# Mutating a minibinder against nucleoside 2-deoxyribosyltransferase

The starting design is a 90-residue minibinder that rests a helix, strands and loops against nucleoside 2-deoxyribosyltransferase from Enterobacteriaceae. All structures and binding outcomes here are computed, not measured.

Target: MVNIYIASPFFSDDQIARVQRVEQALTANKTVDKFFSPRLADPDNLEYGSLPWRDFIFKNDIKHLDEATVVVAVVDFFDDHVDSGTAYEIGYAHAFKKPLIIVQEKGNKLNLMISESLTYYTQSAEELESYDFTQLKKNIFTGDVF

Starting design: MERVLEIDFRVPSKRSGEAVARITVDRAERDGRTVYRYVAAYARGKYADELPTSARARRRGRYALESDGVPSLELAVEIARRFIDNLARL

Structure prediction before any mutation:
């Protein structure tokens, strides 16, 4: 069973559009059984930003991250940075030996802790439509590290 | 661009018991080819009257996925339905 956790910021319209491209590709990919995208799972019965909301989001995200067989992370954020929440989930995936697919649509500079822990790197979310998640072909990051 | 499918329907939802969904598909020409652009919209529970028309807006309980275009109506519907079914499991 291929169960994907999508690690991505979604604070701005650009970030939502970027993660939506991943969601579209994974939805179209027949090797994917299901995926969890945190932006799609907000609890509507809890006040946004409240302590109960914060507790639910963290626990729910961790639960789905634990259940995932593969993590797909969108590393684009501001400048050369990775969103801190996304970076946390990348580290979690590596610690629990989950294959890590990195999507970077902008630029080609990446922190070495991410570049050296990934399974597959792509600059195109569309490529994930045909990526075989049952085989998990590997490649390496060849851009600049820091 | 020509609307060739629009259907509203209800689905069982794990989180809210029931949700409302809409699939729309528009046929268009792009680079000399016919493409089908879908929007899969989903509204959980109490947001049933507020189905989104775009994936861009950040809204609680209301979600959408939209496409750049796929080569057939059948594929557009298949993918749109898979998105809705995936959300219903959450």
């Amino acid at each position: 069973m291929v169960n994907i956790y999508i690690a991505s910021p979604f604070f701005s319209d650009d970030q939502i559009a970027r993660v939506q491209r991943v969601e579209q590709a994974l939805t179209a990919n027949k090797t994917v059984d299901k995926f969890f995208s945190p932006r799609l799972a907000d609890p509507d019965n809890l006040e946004y930003g409240s302590l109960p909301w914060r507790d639910f989001i963290f626990k729910n995200d961790i639960k789905h991250l634990d259940e995932a067989t593969v993590v797909v992370a969108v590393v684009d954020f501001f400048d050369d940075h990775v969103d801190s929440g996304t970076a946390y989930e990348i580290g979690y995936a590596h610690a629990f030996k989950k294959p890590l697919i990195i999507v970077q649509e902008k630029g080609n500079k990446l922190n070495l802790m991410i570049s050296e822990s990934l399974t597959y790197y792509t600059q195109s979310a569309e490529e994930l439509e045909s990526y075989d998640f049952t085989q998990l072909k590997k490649n390496i990051f060849t851009g600049d590290v820091f | 661009m020509e609307r060739v499918l629009e259907i509203d329907f209800r689905v069982p939802s794990k989180r809210s018991g029931e949700a409302v969904a809409r699939i729309t598909v528009d046929r268009a020409e792009r680079d000399g080819r016919t493409v089908y652009r879908y929007v899969a919209a989903y509204a959980r529970g109490k947001y049933a009257d507020e189905l989104p028309t775009s994936a861009r807006a950040r809204r609680r309980g209301r979600y959408a996925l939209e496409s750049d275009g796929v080569p057939s109506l059948e594929l557009a519907v298949e993918i749109a339905r898979r998105f809705i079914d995936n959300l219903a499991r959450l």

The binder's helix lies along target Thr27 to Phe35. Binder Tyr63, Phe83 and Leu87 gather around target Leu40, while binder loops meet target Asp42 and Asp44.

Each design mutates the reference, meaning the best binder so far. Target residues are labelled as such; all others are the binder's.

## D68N

Problem: Loop residue Asp68 grazes target Gln24. With D68N, is predicted binding tightened or loosened?

Solution: Seemingly neither, so the reference stands. Asn68 only brushes target Gln24 and Glu126, suggesting that the charge matters little here.

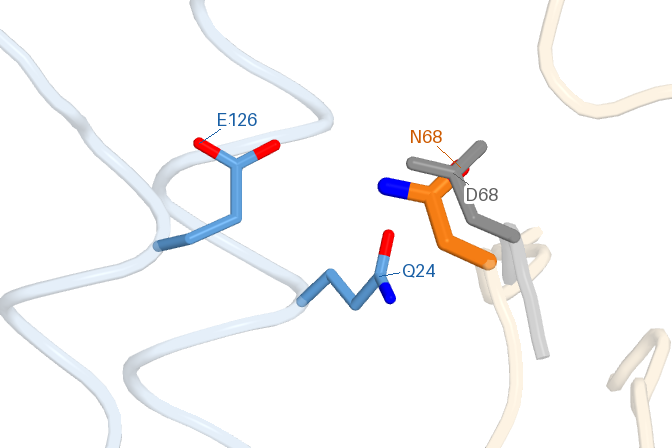
D68N near target Gln24 and Glu126, with the old side chain gray, the new one orange and target residues blue. Here and below, any dashes link polar atoms that lie close in one sampled model; the text goes by what most predictions agree on, which may be fewer bonds.

## Y47H

Problem: Loop residue Tyr47 rests against target Asp44. Is Y47H expected to keep, gain or lose binding?

Solution: Likely to keep it. His47 hydrogen-bonds to target Asp44, apparently an even trade for the packing. Tyr47 stays.

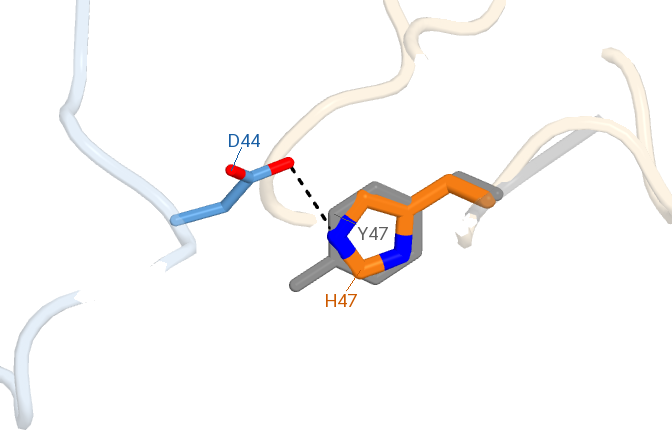
Y47H beside target Asp44.

## R60Y+Y63M

Problem: Loop residue Arg60 forms a salt bridge with target Asp42 and hydrogen-bonds to nearby backbone. Strand residue Tyr63 contacts target Leu40 and its backbone. What's the likely effect of R60Y+Y63M?

Solution: Likely a loss in binding, and the pair is dropped. The binder cannot be placed reliably. Removing those polar contacts may be responsible, but neither mutation can be singled out.

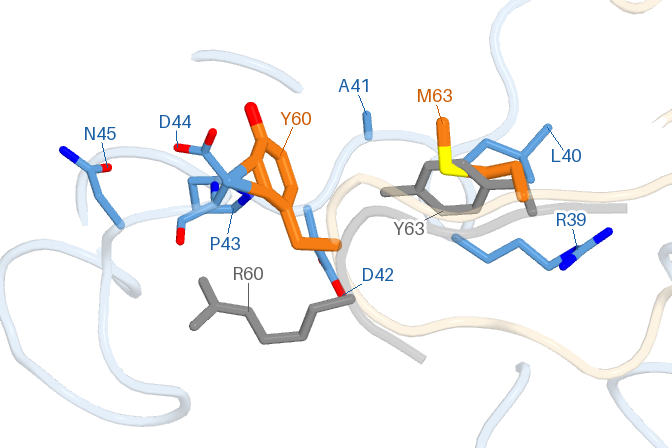
R60Y+Y63M with target Arg39 through Asn45.

## R44A+F83W

Problem: Strand residue Arg44 hydrogen-bonds to the backbone of target Leu40, and helix residue Phe83 packs against that leucine. True or false: R44A+F83W is predicted to bind less well than the reference.

Solution: False; it is predicted to bind far better and becomes the reference. Trp83 keeps the packing and adds a hydrogen bond to target Glu23, while Ala44 hardly reaches target Asp44. Tryptophan's ring NH, which phenylalanine lacks, plausibly helps, though R44A may also contribute.

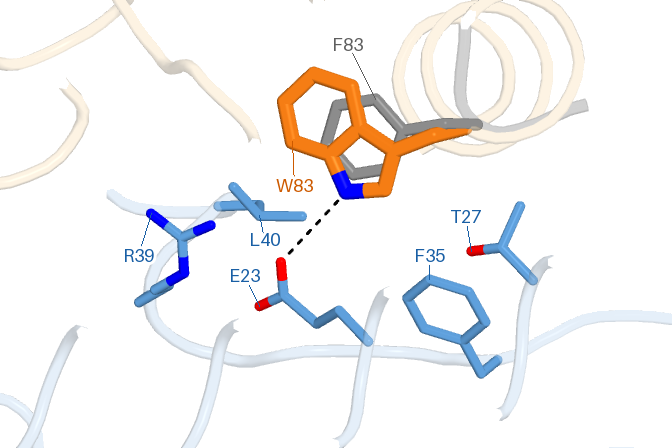
F83W among target Glu23, Thr27 and Leu40.

## L90Q

Problem: Terminal Leu90 lies against target Phe36 and Leu40. Does L90Q tighten or loosen modelled binding?

Solution: It tightens it, by the look of it, and is carried forward. Gln90 only skims target Lys34, Phe35, Phe36 and His64, while Arg89 gains a hydrogen bond to the backbone of target Asp33. A polar residue may suit this edge, though its own contacts do not explain the gain.

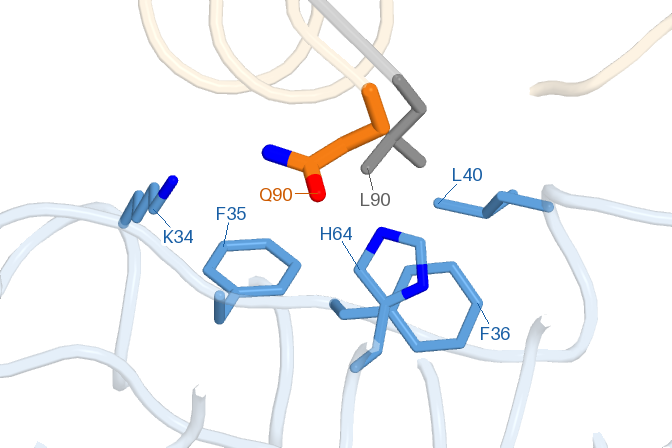
L90Q near target Phe35, Phe36 and Leu40.

## L87Q

Problem: Helix residue Leu87 presses on target Leu40. Should we expect L87Q to keep, gain or lose binding?

Solution: Likely to lose a great deal, so Leu87 stays. Gln87 still touches target Leu40 and even hydrogen-bonds to its backbone. That probably fails to repay the cost of burying a polar amide in a hydrophobic patch.

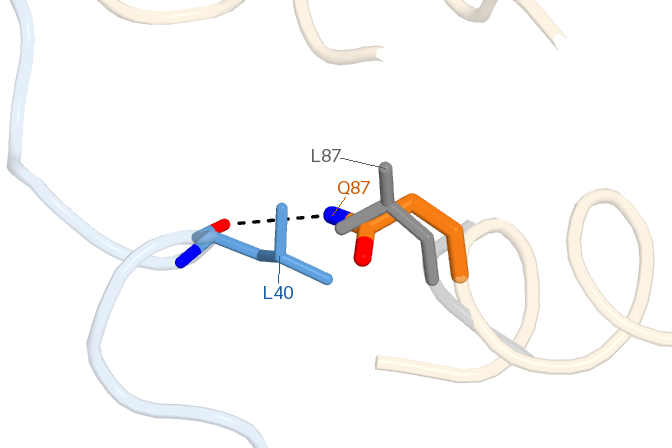
L87Q beside target Leu40.

## Q90N

Problem: Gln90 lightly touches target Lys34 to Phe36 and His64. What's the likely effect of Q90N?

Solution: Likely no real change, and Gln90 remains. Asn90 hydrogen-bonds to the backbone of target Phe35 and meets target Phe36. Either amide seems acceptable at the terminus.

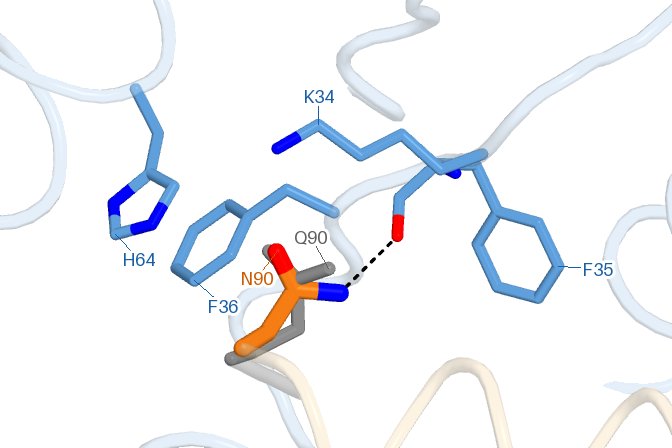
Q90N near target Lys34, Phe35 and Phe36.

## Y47D+L65V

Problem: Tyr47 contacts target Asp44, and strand residue Leu65 contacts target Gln20. True or false: Y47D+L65V weakens predicted binding.

Solution: True, and greatly, so the pair is discarded. No dependable binding arrangement emerges. Asp47 may repel target Asp44, and the shorter valine may lose packing, but these effects cannot be separated.

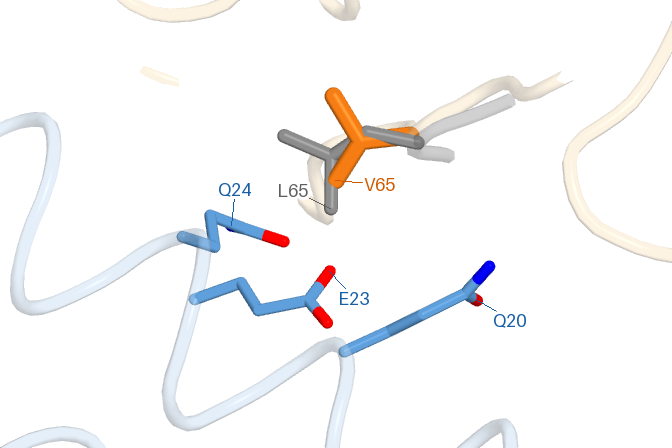
L65V near target Gln20, Glu23 and Gln24.

## I79L

Problem: Helix residue Ile79 sits against target Thr27 and Ala28. With I79L, is computed binding tightened or loosened?

Solution: Tightened, it appears, making this the reference. Leu79 touches the same residues, while Lys46 regains contact with target Asp44 and the Glu66 backbone bonds to target Gln20. Leucine generally suits helices better than isoleucine, which may improve the seating.

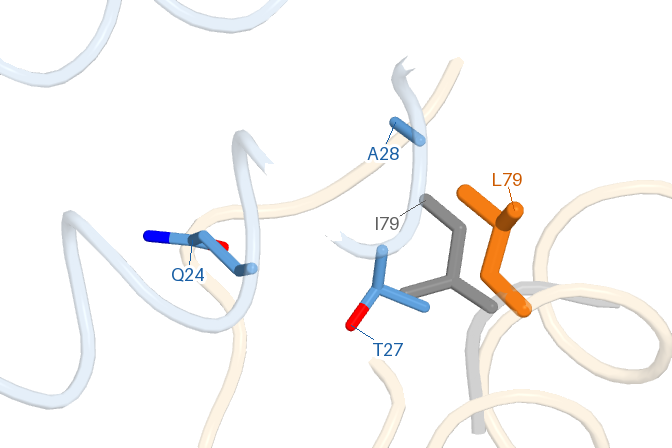
I79L beside target Thr27 and Ala28.

## Y63W

Problem: Tyr63 now packs against target Leu40 and bonds to the backbone of target Asp42. Is Y63W expected to keep, gain or lose binding?

Solution: Likely to lose binding, so Tyr63 stays. Trp63 contacts target Arg39 and Leu40, and its hydrogen bond goes to that arginine's backbone instead. Tyrosine's size and hydroxyl probably fit better.

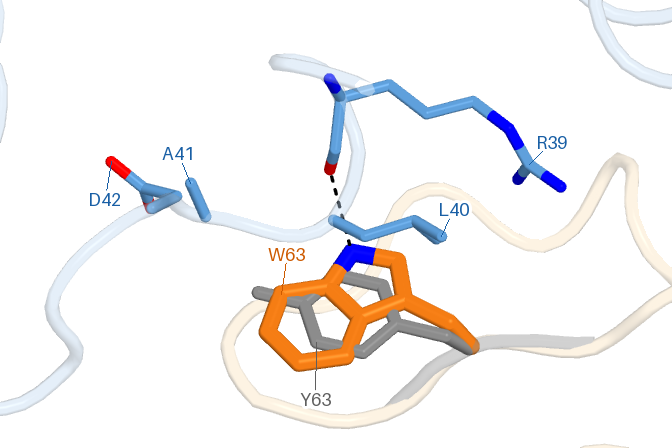
Y63W with target Arg39 through Asp42.

## R15E+L65M

Problem: Loop residue Arg15 bonds to the backbone of target Leu40, and Leu65 lies on target Gln20 and Gln24. What is R15E+L65M likely to do?

Solution: Likely weaken binding, leaving the reference unchanged. Glu15 brings negative charge near target Asp44, and Met65 packs only against target Gln24. Repulsion is a plausible cause, though reduced packing may share the blame.

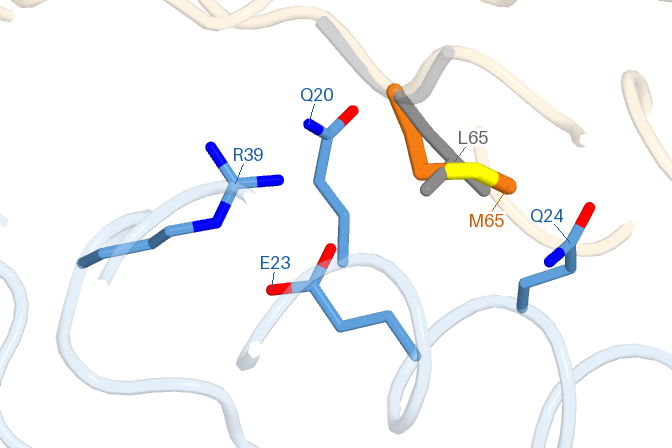
L65M near target Gln20 and Gln24.

## R15Y+A64S

Problem: Arg15 bonds to the backbone of target Leu40, and strand residue Ala64 uses its own backbone to bond to target Arg39. True or false: R15Y+A64S is predicted to bind less well than the reference.

Solution: True, and neither mutation is kept. Tyr15 trades the hydrogen bond for packing against target Pro43 and Phe56. Ser64 adds a backbone bond to target Gln20, while Glu66 loses its own. Both designs replacing Arg15 fare worse, hinting that it matters, but neither isolates it.

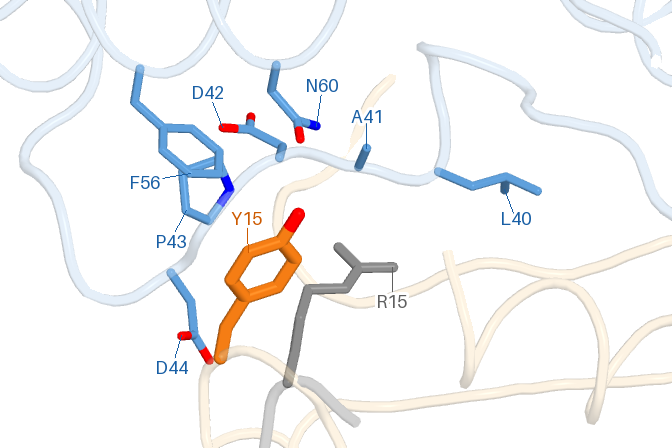
R15Y near target Leu40, Pro43 and Phe56.

## W83T

Problem: Trp83 bonds to target Glu23 and leans on target Leu40. With W83T, is predicted binding tightened or loosened?

Solution: Greatly loosened, by the look of it, so Trp83 stays. Thr83 loses both contacts and scarcely reaches target Thr27. It is probably too small for the space.

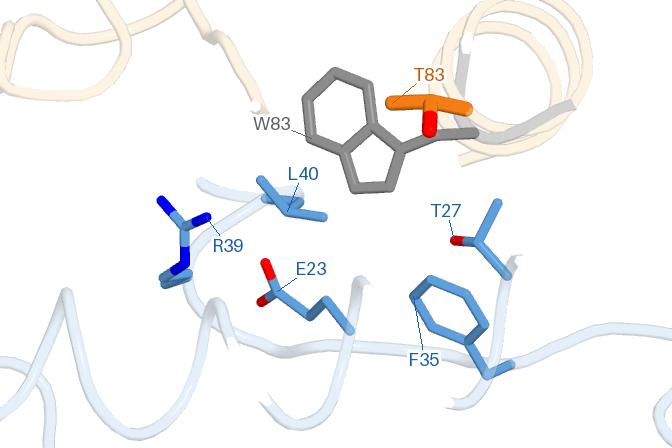
W83T among target Glu23, Thr27 and Leu40.

## V25I+N86Q

Problem: Strand residue Val25 has no lasting target contact, while helix residue Asn86 touches target Phe35 and bonds to its backbone. Would V25I+N86Q be expected to keep, gain or lose binding?

Solution: Likely to lose it by a wide margin, so both are dropped. Gln86 keeps those contacts and also meets target Lys34, while Ile25 stays off the interface. These contacts do not explain the loss; either larger side chain might shift the binder.

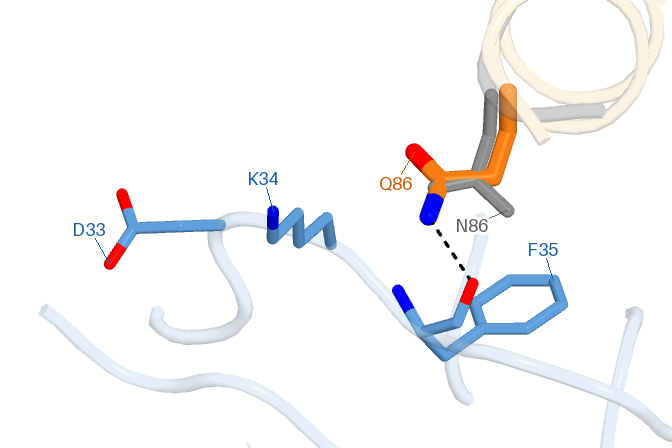
N86Q beside target Asp33, Lys34 and Phe35.

## W83V

Problem: Trp83 spans target Glu23 and Leu40. What's the likely effect of W83V?

Solution: Likely a large loss in binding, and the reference holds. Val83 packs only against target Thr27. Since valine and threonine both fare badly, lost reach seems a better explanation than polarity.

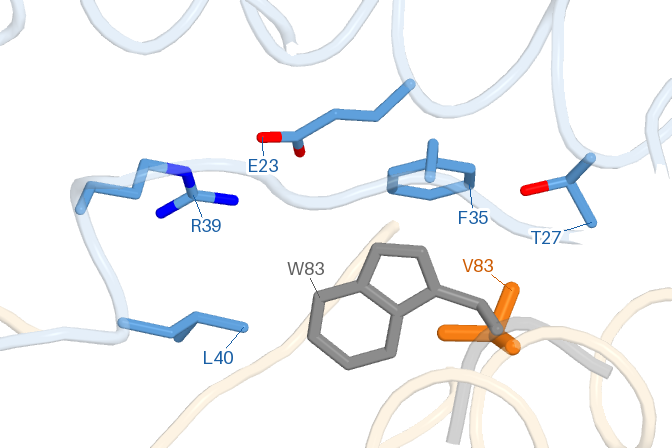
W83V among target Glu23, Thr27 and Leu40.

## A55S

Problem: Loop residue Ala55 rests on target Gln20. True or false: A55S lowers predicted binding.

Solution: False; it is modelled to bind about as well. Ser55 hydrogen-bonds to the same glutamine, apparently matching the packing it replaces. Ala55 stays.

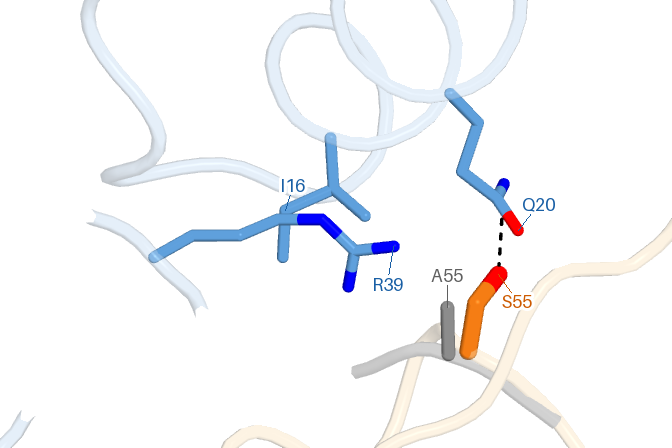
A55S near target Ile16, Gln20 and Arg39.

## R56K

Problem: Loop residue Arg56 forms a salt bridge with target Asp13. Does R56K tighten or loosen modelled binding?

Solution: Seemingly neither, and Arg56 remains. Lys56 makes only glancing contact with that aspartate, so the bridge probably contributes little.

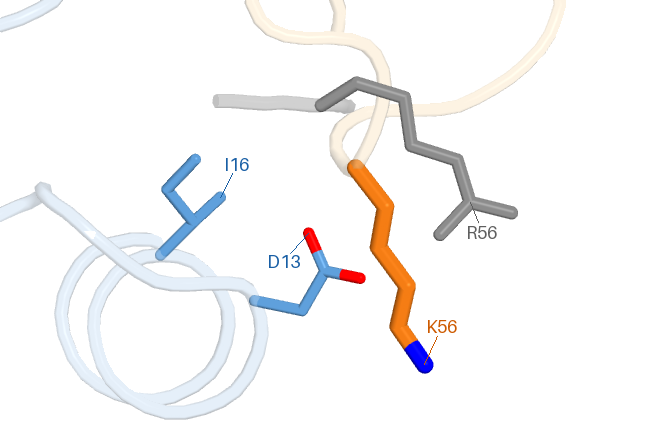
R56K near target Asp13 and Ile16.

## R58K

Problem: Loop residue Arg58 brushes target Phe11. Is R58K expected to keep, gain or lose binding?

Solution: Likely to keep it, leaving the reference in place. Lys58 makes the same faint contact, consistent with a peripheral position.

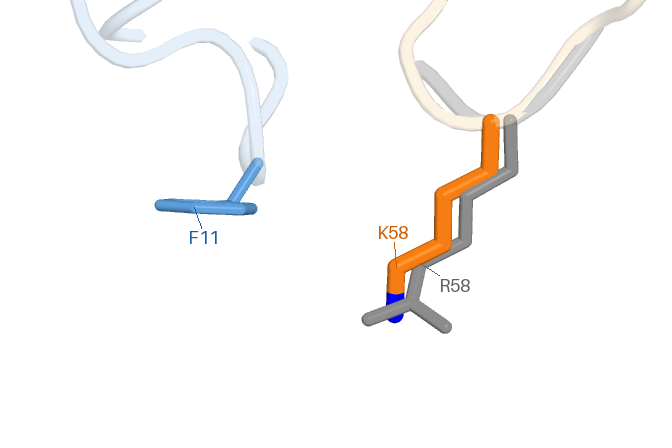
R58K beside target Phe11.

## N86F

Problem: Asn86 meets target Phe35 through packing and a hydrogen bond to its backbone. What is N86F likely to do?

Solution: Likely weaken binding sharply, so Asn86 stays. Phe86 lies along target Asp33 to Phe35 but cannot make the bond, and Gln90 also loses its bond to target Phe35. Bulk may matter too, since the Gln86 design keeps the bond yet fares badly.

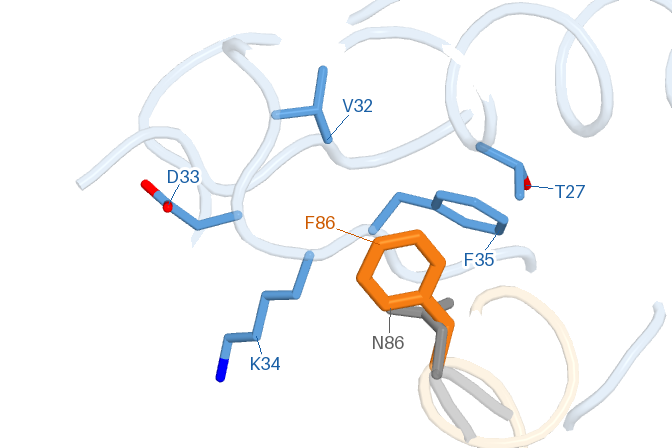
N86F near target Asp33, Lys34 and Phe35.

## R44A+I79L+F83W+L90Q

The best design overall carries these four mutations. It is predicted to bind far better than the start, with a confidently modelled interface.

Final design: MERVLEIDFRVPSKRSGEAVARITVDRAERDGRTVYRYVAAYAAGKYADELPTSARARRRGRYALESDGVPSLELAVELARRWIDNLARQ

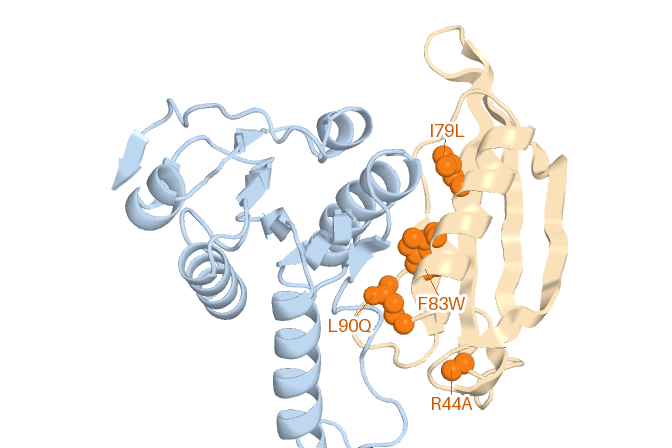
The final complex, with the target pale blue, the binder pale orange and side chains that differ from the start as orange spheres.

## What this target wants

The predictions favor hydrophobic packing around target Leu40, supplied by Tyr63, Trp83 and Leu87, with Trp83 also bonding to target Glu23. Along the helix, they favor Leu79 against target Thr27 and Ala28, and compact Asn86 at the backbone of target Phe35. Either amide suits position 90. Arg15, Arg60 and Leu65 seem worth keeping, though the evidence comes only from paired mutations. Loop positions 47, 55, 56, 58 and 68 tolerate mild substitutions.

The predictions argue against small residues at binder position 83, a polar amide at 87, extra bulk at 63 or 86 and, more tentatively, acidic side chains near target Asp44.